Biochemist: The target is an Hsp20/alpha crystallin family protein from a Calditrichota bacterium.

Target sequence: MTDPKHHSLKPATSTSLQLISPVRADLLPRPRYYLVPEVEIIATAQEILLIIDMPGVPDEWLDVVLDRDQLTVEGIVRMPAEIAANERHFFAFRRQFRIEESIDRRKVSGSFRDGELRIHLPRQDGAKPVKIRIK

Starting minibinder: MKEELKKIVELLKSKAEEAKKQGIDFDKMSKEELFIIGQSIYSDLVSNGIAPRGSNEFSVEIGKQFVKFAEELNK

Folding the sequences together gives this model.
Amino acid sequence: MTDPKHHSLKPATSTSLQLISPVRADLLPRPRYYLVPEVEIIATAQEILLIIDMPGVPDEWLDVVLDRDQLTVEGIVRMPAEIAANERHFFAFRRQFRIEESIDRRKVSGSFRDGELRIHLPRQDGAKPVKIRIK
Amino acid sequence: MKEELKKIVELLKSKAEEAKKQGIDFDKMSKEELFIIGQSIYSDLVSNGIAPRGSNEFSVEIGKQFVKFAEELNK
């Protein structure tokens, strides 16, 4: 079982996980439609990796919020002028996850590129294997 | 690139015809709804490894092509 390593995720997309941004979350466009994104979940002894597919979402319209044990992901897509008569027509990918207590919430990180959001949820150190000596 | 778009649009077309046989009525959907459905189908094809992941611009173009196809089906 081999998962993408943390270092393979380029820093250029790391800003997607910050709750403090140059654009306040309440200033994001209001979508008219919501879709549930496709998600792949890869679990190892060290982490849970979420791979969330949101094609067409630009970096600046991605919102990832962890509140207690609830992780909310929302990515907004502007509809092209050919499709929407009103330029303010948007739709969003949105999904919520419940995060296990074993996850070290302080070490959550992610990257976003070409509509693919990767979220790394590392397990706390106490969840790692401990070698037991038999006398 | 243009050939990759055509291949993906053909896959979308196949999925749309399948959905129509199962009772989905594209006639009652707006262009916005059709665009969103195209994006959803493309996302499913990418996540299942059937279609390659493209840029945001490519993904938007896929949605536009699906709208055109769905409108042709309603003729």
């Amino acid at each position: 079982m081999t998962d993408p390593k943390h270092h393979s995720l380029k820093p250029a997309t790391s800003t997607s996980l910050q709750l403090i941004s140059p654009v306040r979350a309440d200033l994001l466009p209001r979508p008219r439609y919501y879709l549930v994104p496709e998600v792949e979940i890869i679990a190892t002894a060290q982490e849970i990796l979420l791979i969330i597919d949101m094609p067409g979402v630009p970096d600046e319209w991605l919102d990832v919020v962890l509140d207690r044990d609830q992780l909310t992901v929302e990515g907004i897509v502007r509809m092209p002028a050919e499709i929407a008569a009103n330029e303010r027509h948007f739709f969003a990918f949105r999904r919520q996850f419940r995060i296990e207590e074993s996850i070290d919430r302080r070490k959550v990180s992610g990257s976003f590129r070409d509509g693919e959001l990767r979220i790394h949820l590392p397990r706390q150190d106490g969840a790692k294997p401990v070698k037991i000596r038999i006398k | 690139m243009k050939e990759e778009l055509k291949k993906i649009v053909e896959l979308l077309k196949s999925k749309a015809e399948e959905a129509k046989k199962q009772g989905i009525d594209f006639d009652k959907m707006s262009k916005e709804e059709l665009f969103i459905i195209g994006q959803s189908i493309y996302s499913d094809l990418v996540s299942n490894g059937i279609a390659p992941r493209g840029s945001n611009e490519f993904s938007v173009e896929i949605g536009k092509q699906f709208v055109k196809f769905a409108e042709e089906l309603n003729k």

Structural biologist: The structures and binding changes all come from computational prediction, with nothing measured.

Biochemist: What happens when the binder takes K31E, E32T, F35L and R53I?

Structural biologist: Predicted affinity falls sharply. Originally, binder K31 and F35 touch target I83, with F35 also against M79, P80 and F91. Binder E32 forms a salt bridge with target R32, and binder R53 with target D53 and E116. The variant cannot be placed reliably, but losing those charge pairs and an aromatic ring could all contribute.

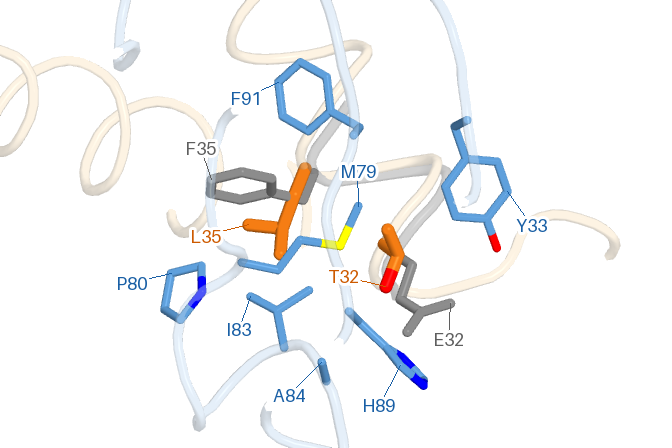
E32T and F35L on the earlier pose near target M79, I83 and F91, with old side chains gray, new ones orange and target residues blue. Only one of the repeated predictions is pictured each time, with dashes for its possible hydrogen bonds; only those that persist from model to model count as bonds in the text.

Biochemist: What about S47H?

Structural biologist: It is predicted to be neutral. Serine touches target E38, while histidine also reaches V39 and E40 and hydrogen-bonds to D53. Binder S43 and N56 each lose a hydrogen bond, perhaps cancelling the gain.

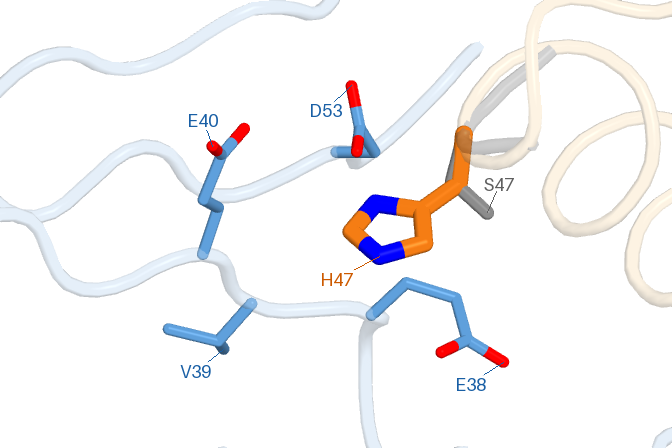
S47H beside target E38, V39, E40 and D53.

Biochemist: And K31L, E33I, I36F and N56R together?

Structural biologist: They are predicted to be deleterious. Binder I36 originally sits among target Y33, L35, M79 and F91, and binder N56 hydrogen-bonds to the target backbone. Larger replacements may fit poorly, though the new arrangement is uncertain.

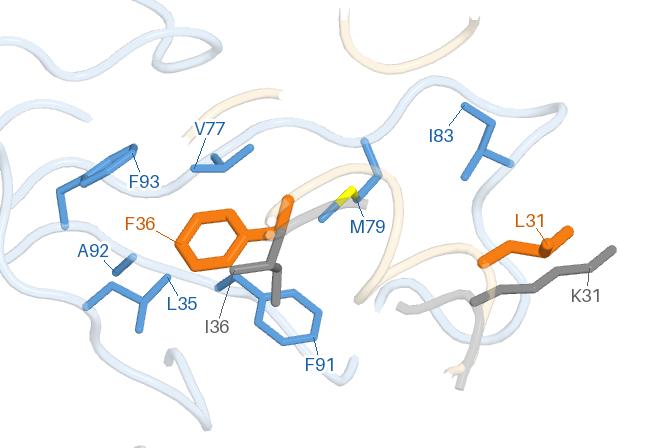
I36F and K31L near target L35, M79, I83 and F91.

Biochemist: How does E32R fare alone?

Structural biologist: Predicted affinity falls. The glutamate pairs with target R32 and hydrogen-bonds to Y33 and H89. No dependable pose emerges, but a longer, positive side chain probably disrupts that network.

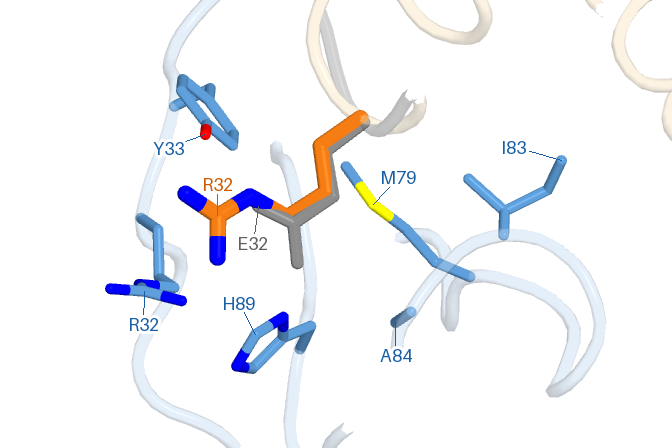
E32R on the earlier pose, near target R32, Y33 and H89.

Biochemist: What do F35H, Q39K, G54A and K64V do?

Structural biologist: Predicted affinity drops steeply. The new contacts are unresolved, but histidine makes a hydrophobic contact more polar, lysine adds charge near target P55 and F91, and valine cannot keep the salt bridge to target E82. Any of these might hurt.

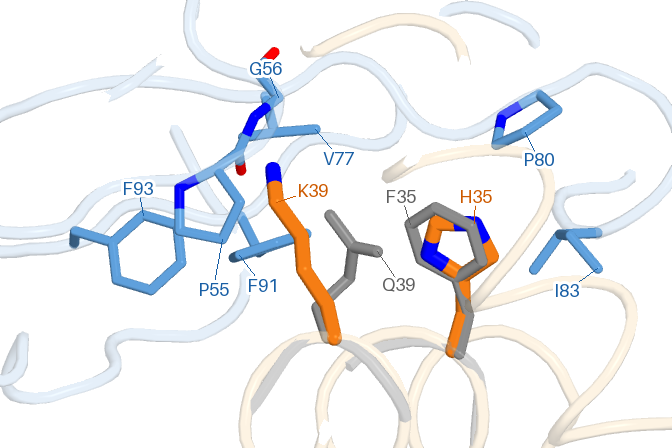
F35H and Q39K on the earlier pose, near target P55, P80 and F91.

Biochemist: And F35A, Y42F and S59T?

Structural biologist: That set is predicted to be strongly deleterious, with no clear binding geometry. Alanine probably leaves a gap against target M79, P80 and I83. However, binder Y42 and S59 both touch target P55, so their mutations may share the blame.

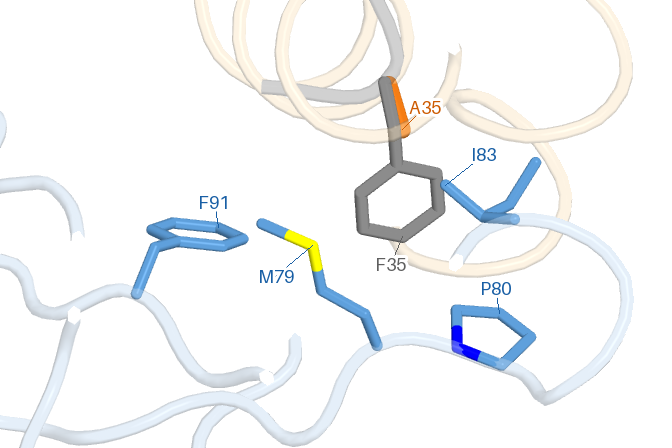
F35A on the earlier pose, facing target M79, P80, I83 and F91.

Biochemist: What comes of K31Y, S40Y and S47R?

Structural biologist: Predicted affinity hardly moves, so the starting design stays. Binder Y40 hydrogen-bonds to target E38, and binder R47 forms a salt bridge with it. Weaker contact with target I83 and a lost hydrogen bond to target D53 may offset these.

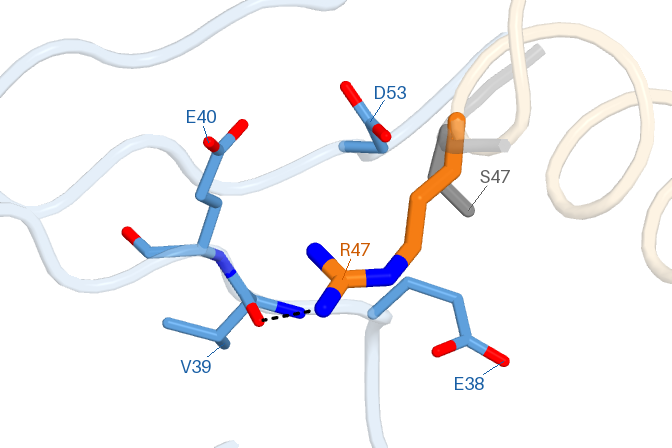
S47R beside target E38, V39, E40 and D53.

Biochemist: How about R53Q, in the binder's loop?

Structural biologist: Predicted affinity falls a long way. Arginine bridges the target's acidic D53 and E116 and lies against D114. The variant's placement is uncertain, but glutamine is shorter and uncharged, suggesting that charge, reach or both matter here.

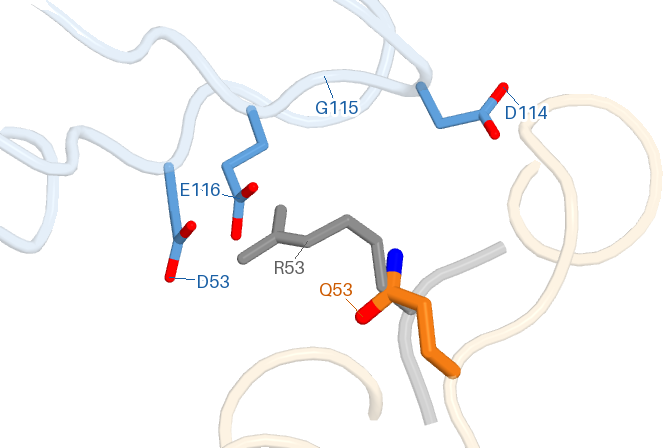
R53Q near target D53, D114 and E116.

Biochemist: What does V60E do?

Structural biologist: Predicted affinity rises, making this the best design so far. Like valine, this glutamate in the third helix rests on target P80, but it also forms a salt bridge with target R78. That pairing plausibly explains the gain, although contacts around binder E32 shift too.

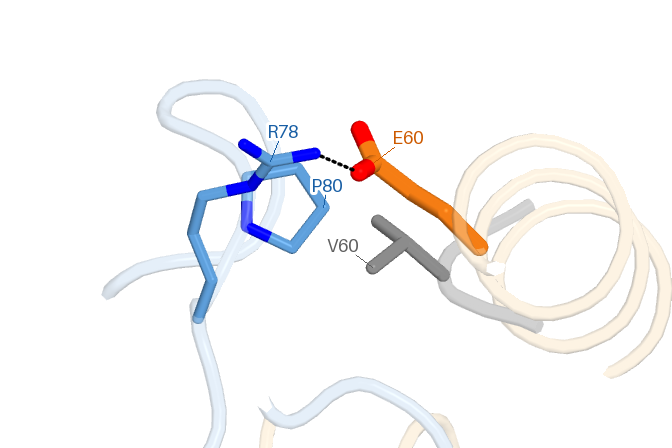
V60E beside target R78 and P80.

Biochemist: And adding N56V to that?

Structural biologist: The mutation is predicted to be neutral and is set aside. Asparagine's hydrogen bond to the backbone of target V57 gives way to packing against G56 and P58, apparently an even trade.

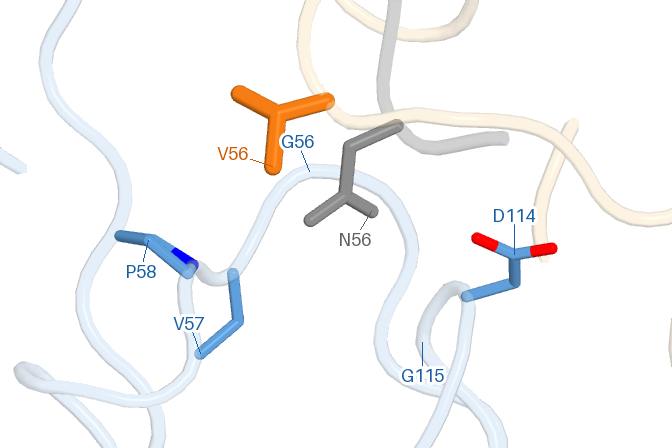
N56V near target G56, V57 and P58.

Biochemist: What about Q39F, S43V, E60V and E61L?

Structural biologist: Together they are predicted to be highly deleterious. Binder F39 and V43 gain contact with target F93, but position 43 loses its hydrogen bond to target D53, and position 60 its bridge to target R78. Undoing V60E probably accounts for part of the loss.

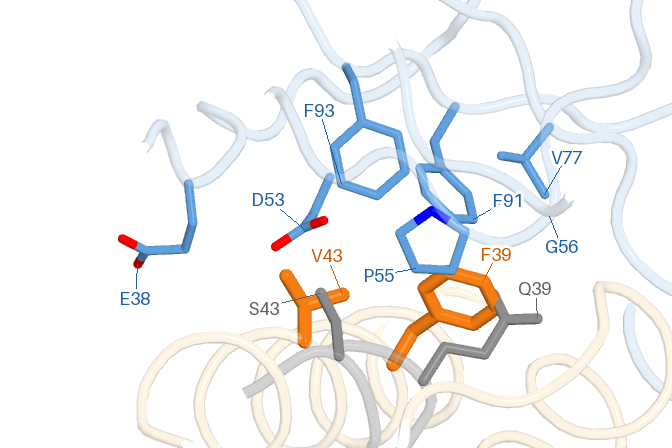
Q39F and S43V near target D53, P55, F91 and F93.

Biochemist: And Q39I by itself?

Structural biologist: It is predicted to be beneficial and joins V60E in the best design so far. Both side chains touch target P55, but nonpolar isoleucine may suit the proline ring better. Binder N56 also regains a hydrogen bond to the backbone of target G56.

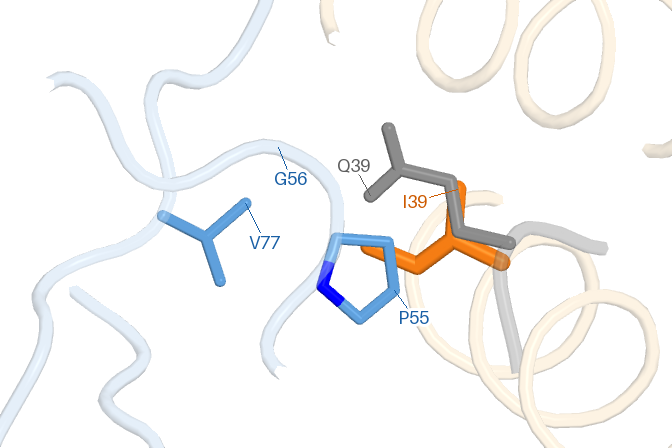
Q39I near target P55, G56 and V77.

Biochemist: What follows from L11I, S14K, P52K and N56V?

Structural biologist: Predicted affinity rises, and all are carried forward. Binder V56 exchanges hydrogen bonds for packing against target G56, P58 and R78, while binder E57 gains a salt bridge to R78. The other mutated residues make no lasting target contact. Since N56V was neutral earlier, the gain may depend on its companions or on I39.

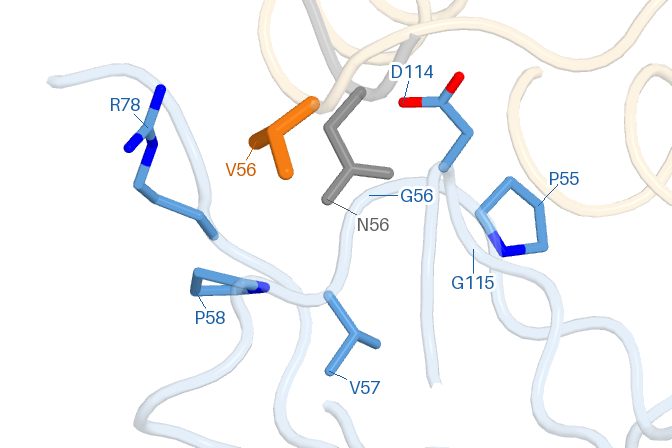
N56V beside target G56, P58 and R78.

Biochemist: How does N48K compare?

Structural biologist: Predicted affinity is essentially unchanged, and the mutation is not kept. Neither side chain consistently touches the target, which may be why.

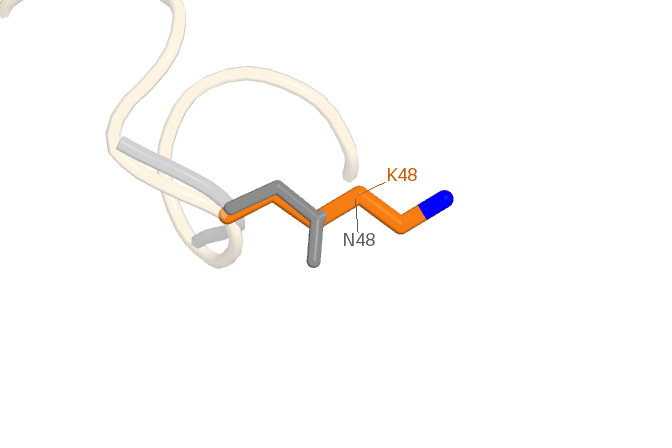
N48K, with no target residue close enough to show.

Biochemist: What about S40D, S43L and V56D?

Structural biologist: Predicted affinity falls markedly. Binder D56 gives up target P58 and R78 and sits near target D114, where like charges may repel despite new hydrogen bonds. Binder D40 puts charge against the target's hydrophobic L35, and binder L43 adds bulk by target P55. Their separate effects are unknown.

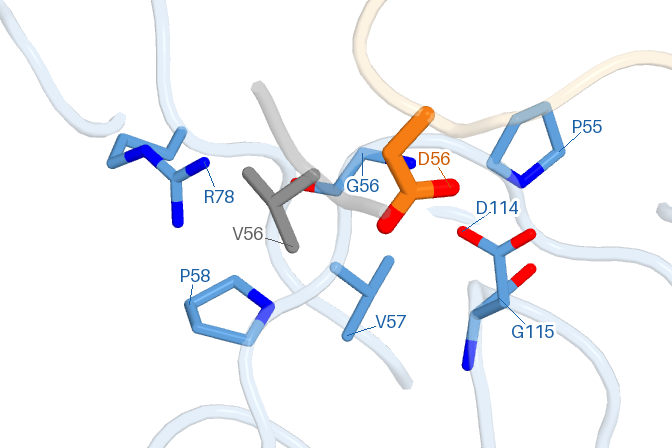
V56D near target G56, P58, R78 and D114.

Biochemist: And E32R, F35M, R53K and E57K?

Structural biologist: This variant is predicted to be severely deleterious, and its pose is unreliable. E32R was already unfavorable alone, and E57K reverses a charge paired with target R78. Methionine and lysine may also be imperfect substitutes for the ring against target P80 and the arginine bridging target E116.

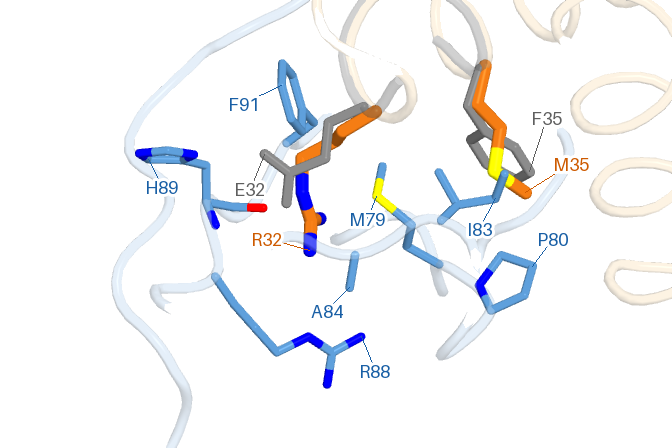
E32R and F35M on the earlier pose, near target M79, I83 and H89.

Biochemist: What do V9F, S40A and S43A give?

Structural biologist: Predicted affinity rises, so this becomes the best design so far. Binder A43 keeps serine's contact with target P55, binder F9 and A40 have no stable target partner, and binder S47 gains a hydrogen bond to target D53. The contacts explain little, though alanine may stabilize the second helix.

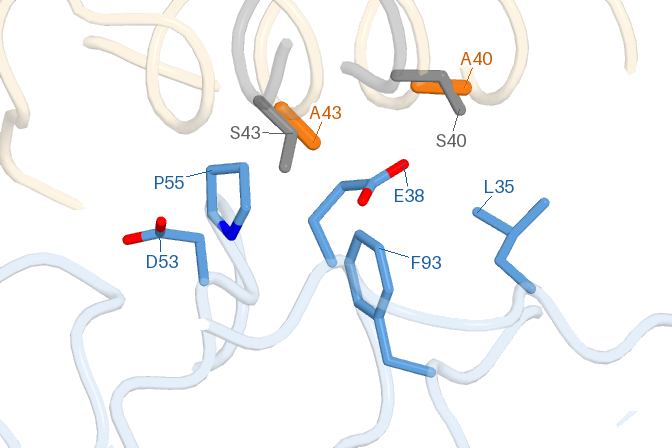
S43A and S40A near target L35, D53 and P55.

Biochemist: And F35L, R53N, G54H and K64A?

Structural biologist: Predicted affinity plunges. There is no trustworthy pose to inspect, but the mutations remove the charges paired with target D53, E116 and E82, plus the ring against M79, P80 and I83. Those losses may add up.

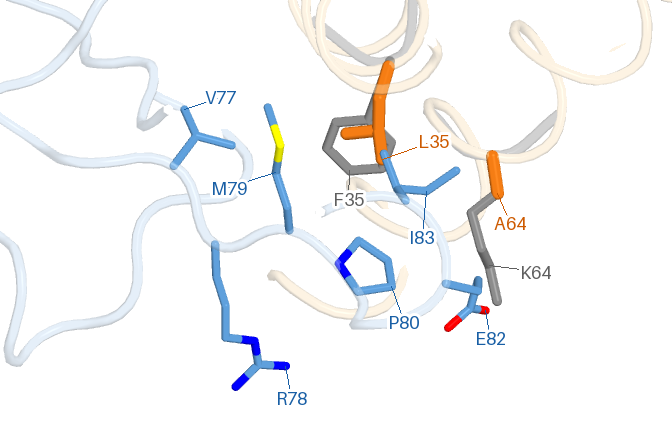
F35L and K64A on the earlier pose, near target M79, P80, E82 and I83.

Biochemist: Which design is best overall?

Structural biologist: The one carrying V9F, L11I, S14K, Q39I, S40A, S43A, P52K, N56V and V60E. Its predicted affinity is far above the starting design's, and its interface is modelled with confidence.

Final sequence: MKEELKKIFEILKKKAEEAKKQGIDFDKMSKEELFIIGIAIYADLVSNGIAKRGSVEFSEEIGKQFVKFAEELNK

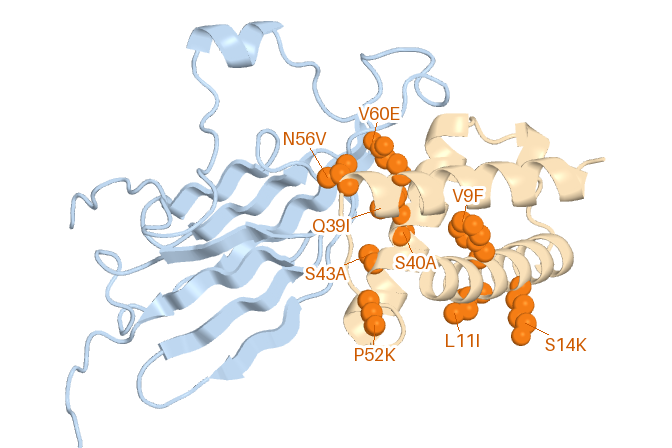
The final complex, with the target pale blue, the binder pale orange and side chains that differ from the start as orange spheres.

Biochemist: So what does this target want from a binder?

Structural biologist: The predictions favor a hydrophobic center flanked by complementary charges. Binder F35 and I36 cover the target patch around M79, P80, I83 and F91, while binder I39, Y42 and a small A43 surround target P55. At the edges, they favor arginine at binder position 53 for target D53 and E116, and glutamate at 60, alongside E57, for target R78. Binder K64 pairs with target E82, and glutamate is preferred over arginine at binder position 32.

Single mutations support the choices at 32, 39, 53 and 60; the rest lean on contacts and combined mutations. The predictions argue against removing those salt bridges and, less directly, against replacing binder F35 or placing an acidic side chain near target D114. Extra contacts around target E38 bring no clear predicted gain.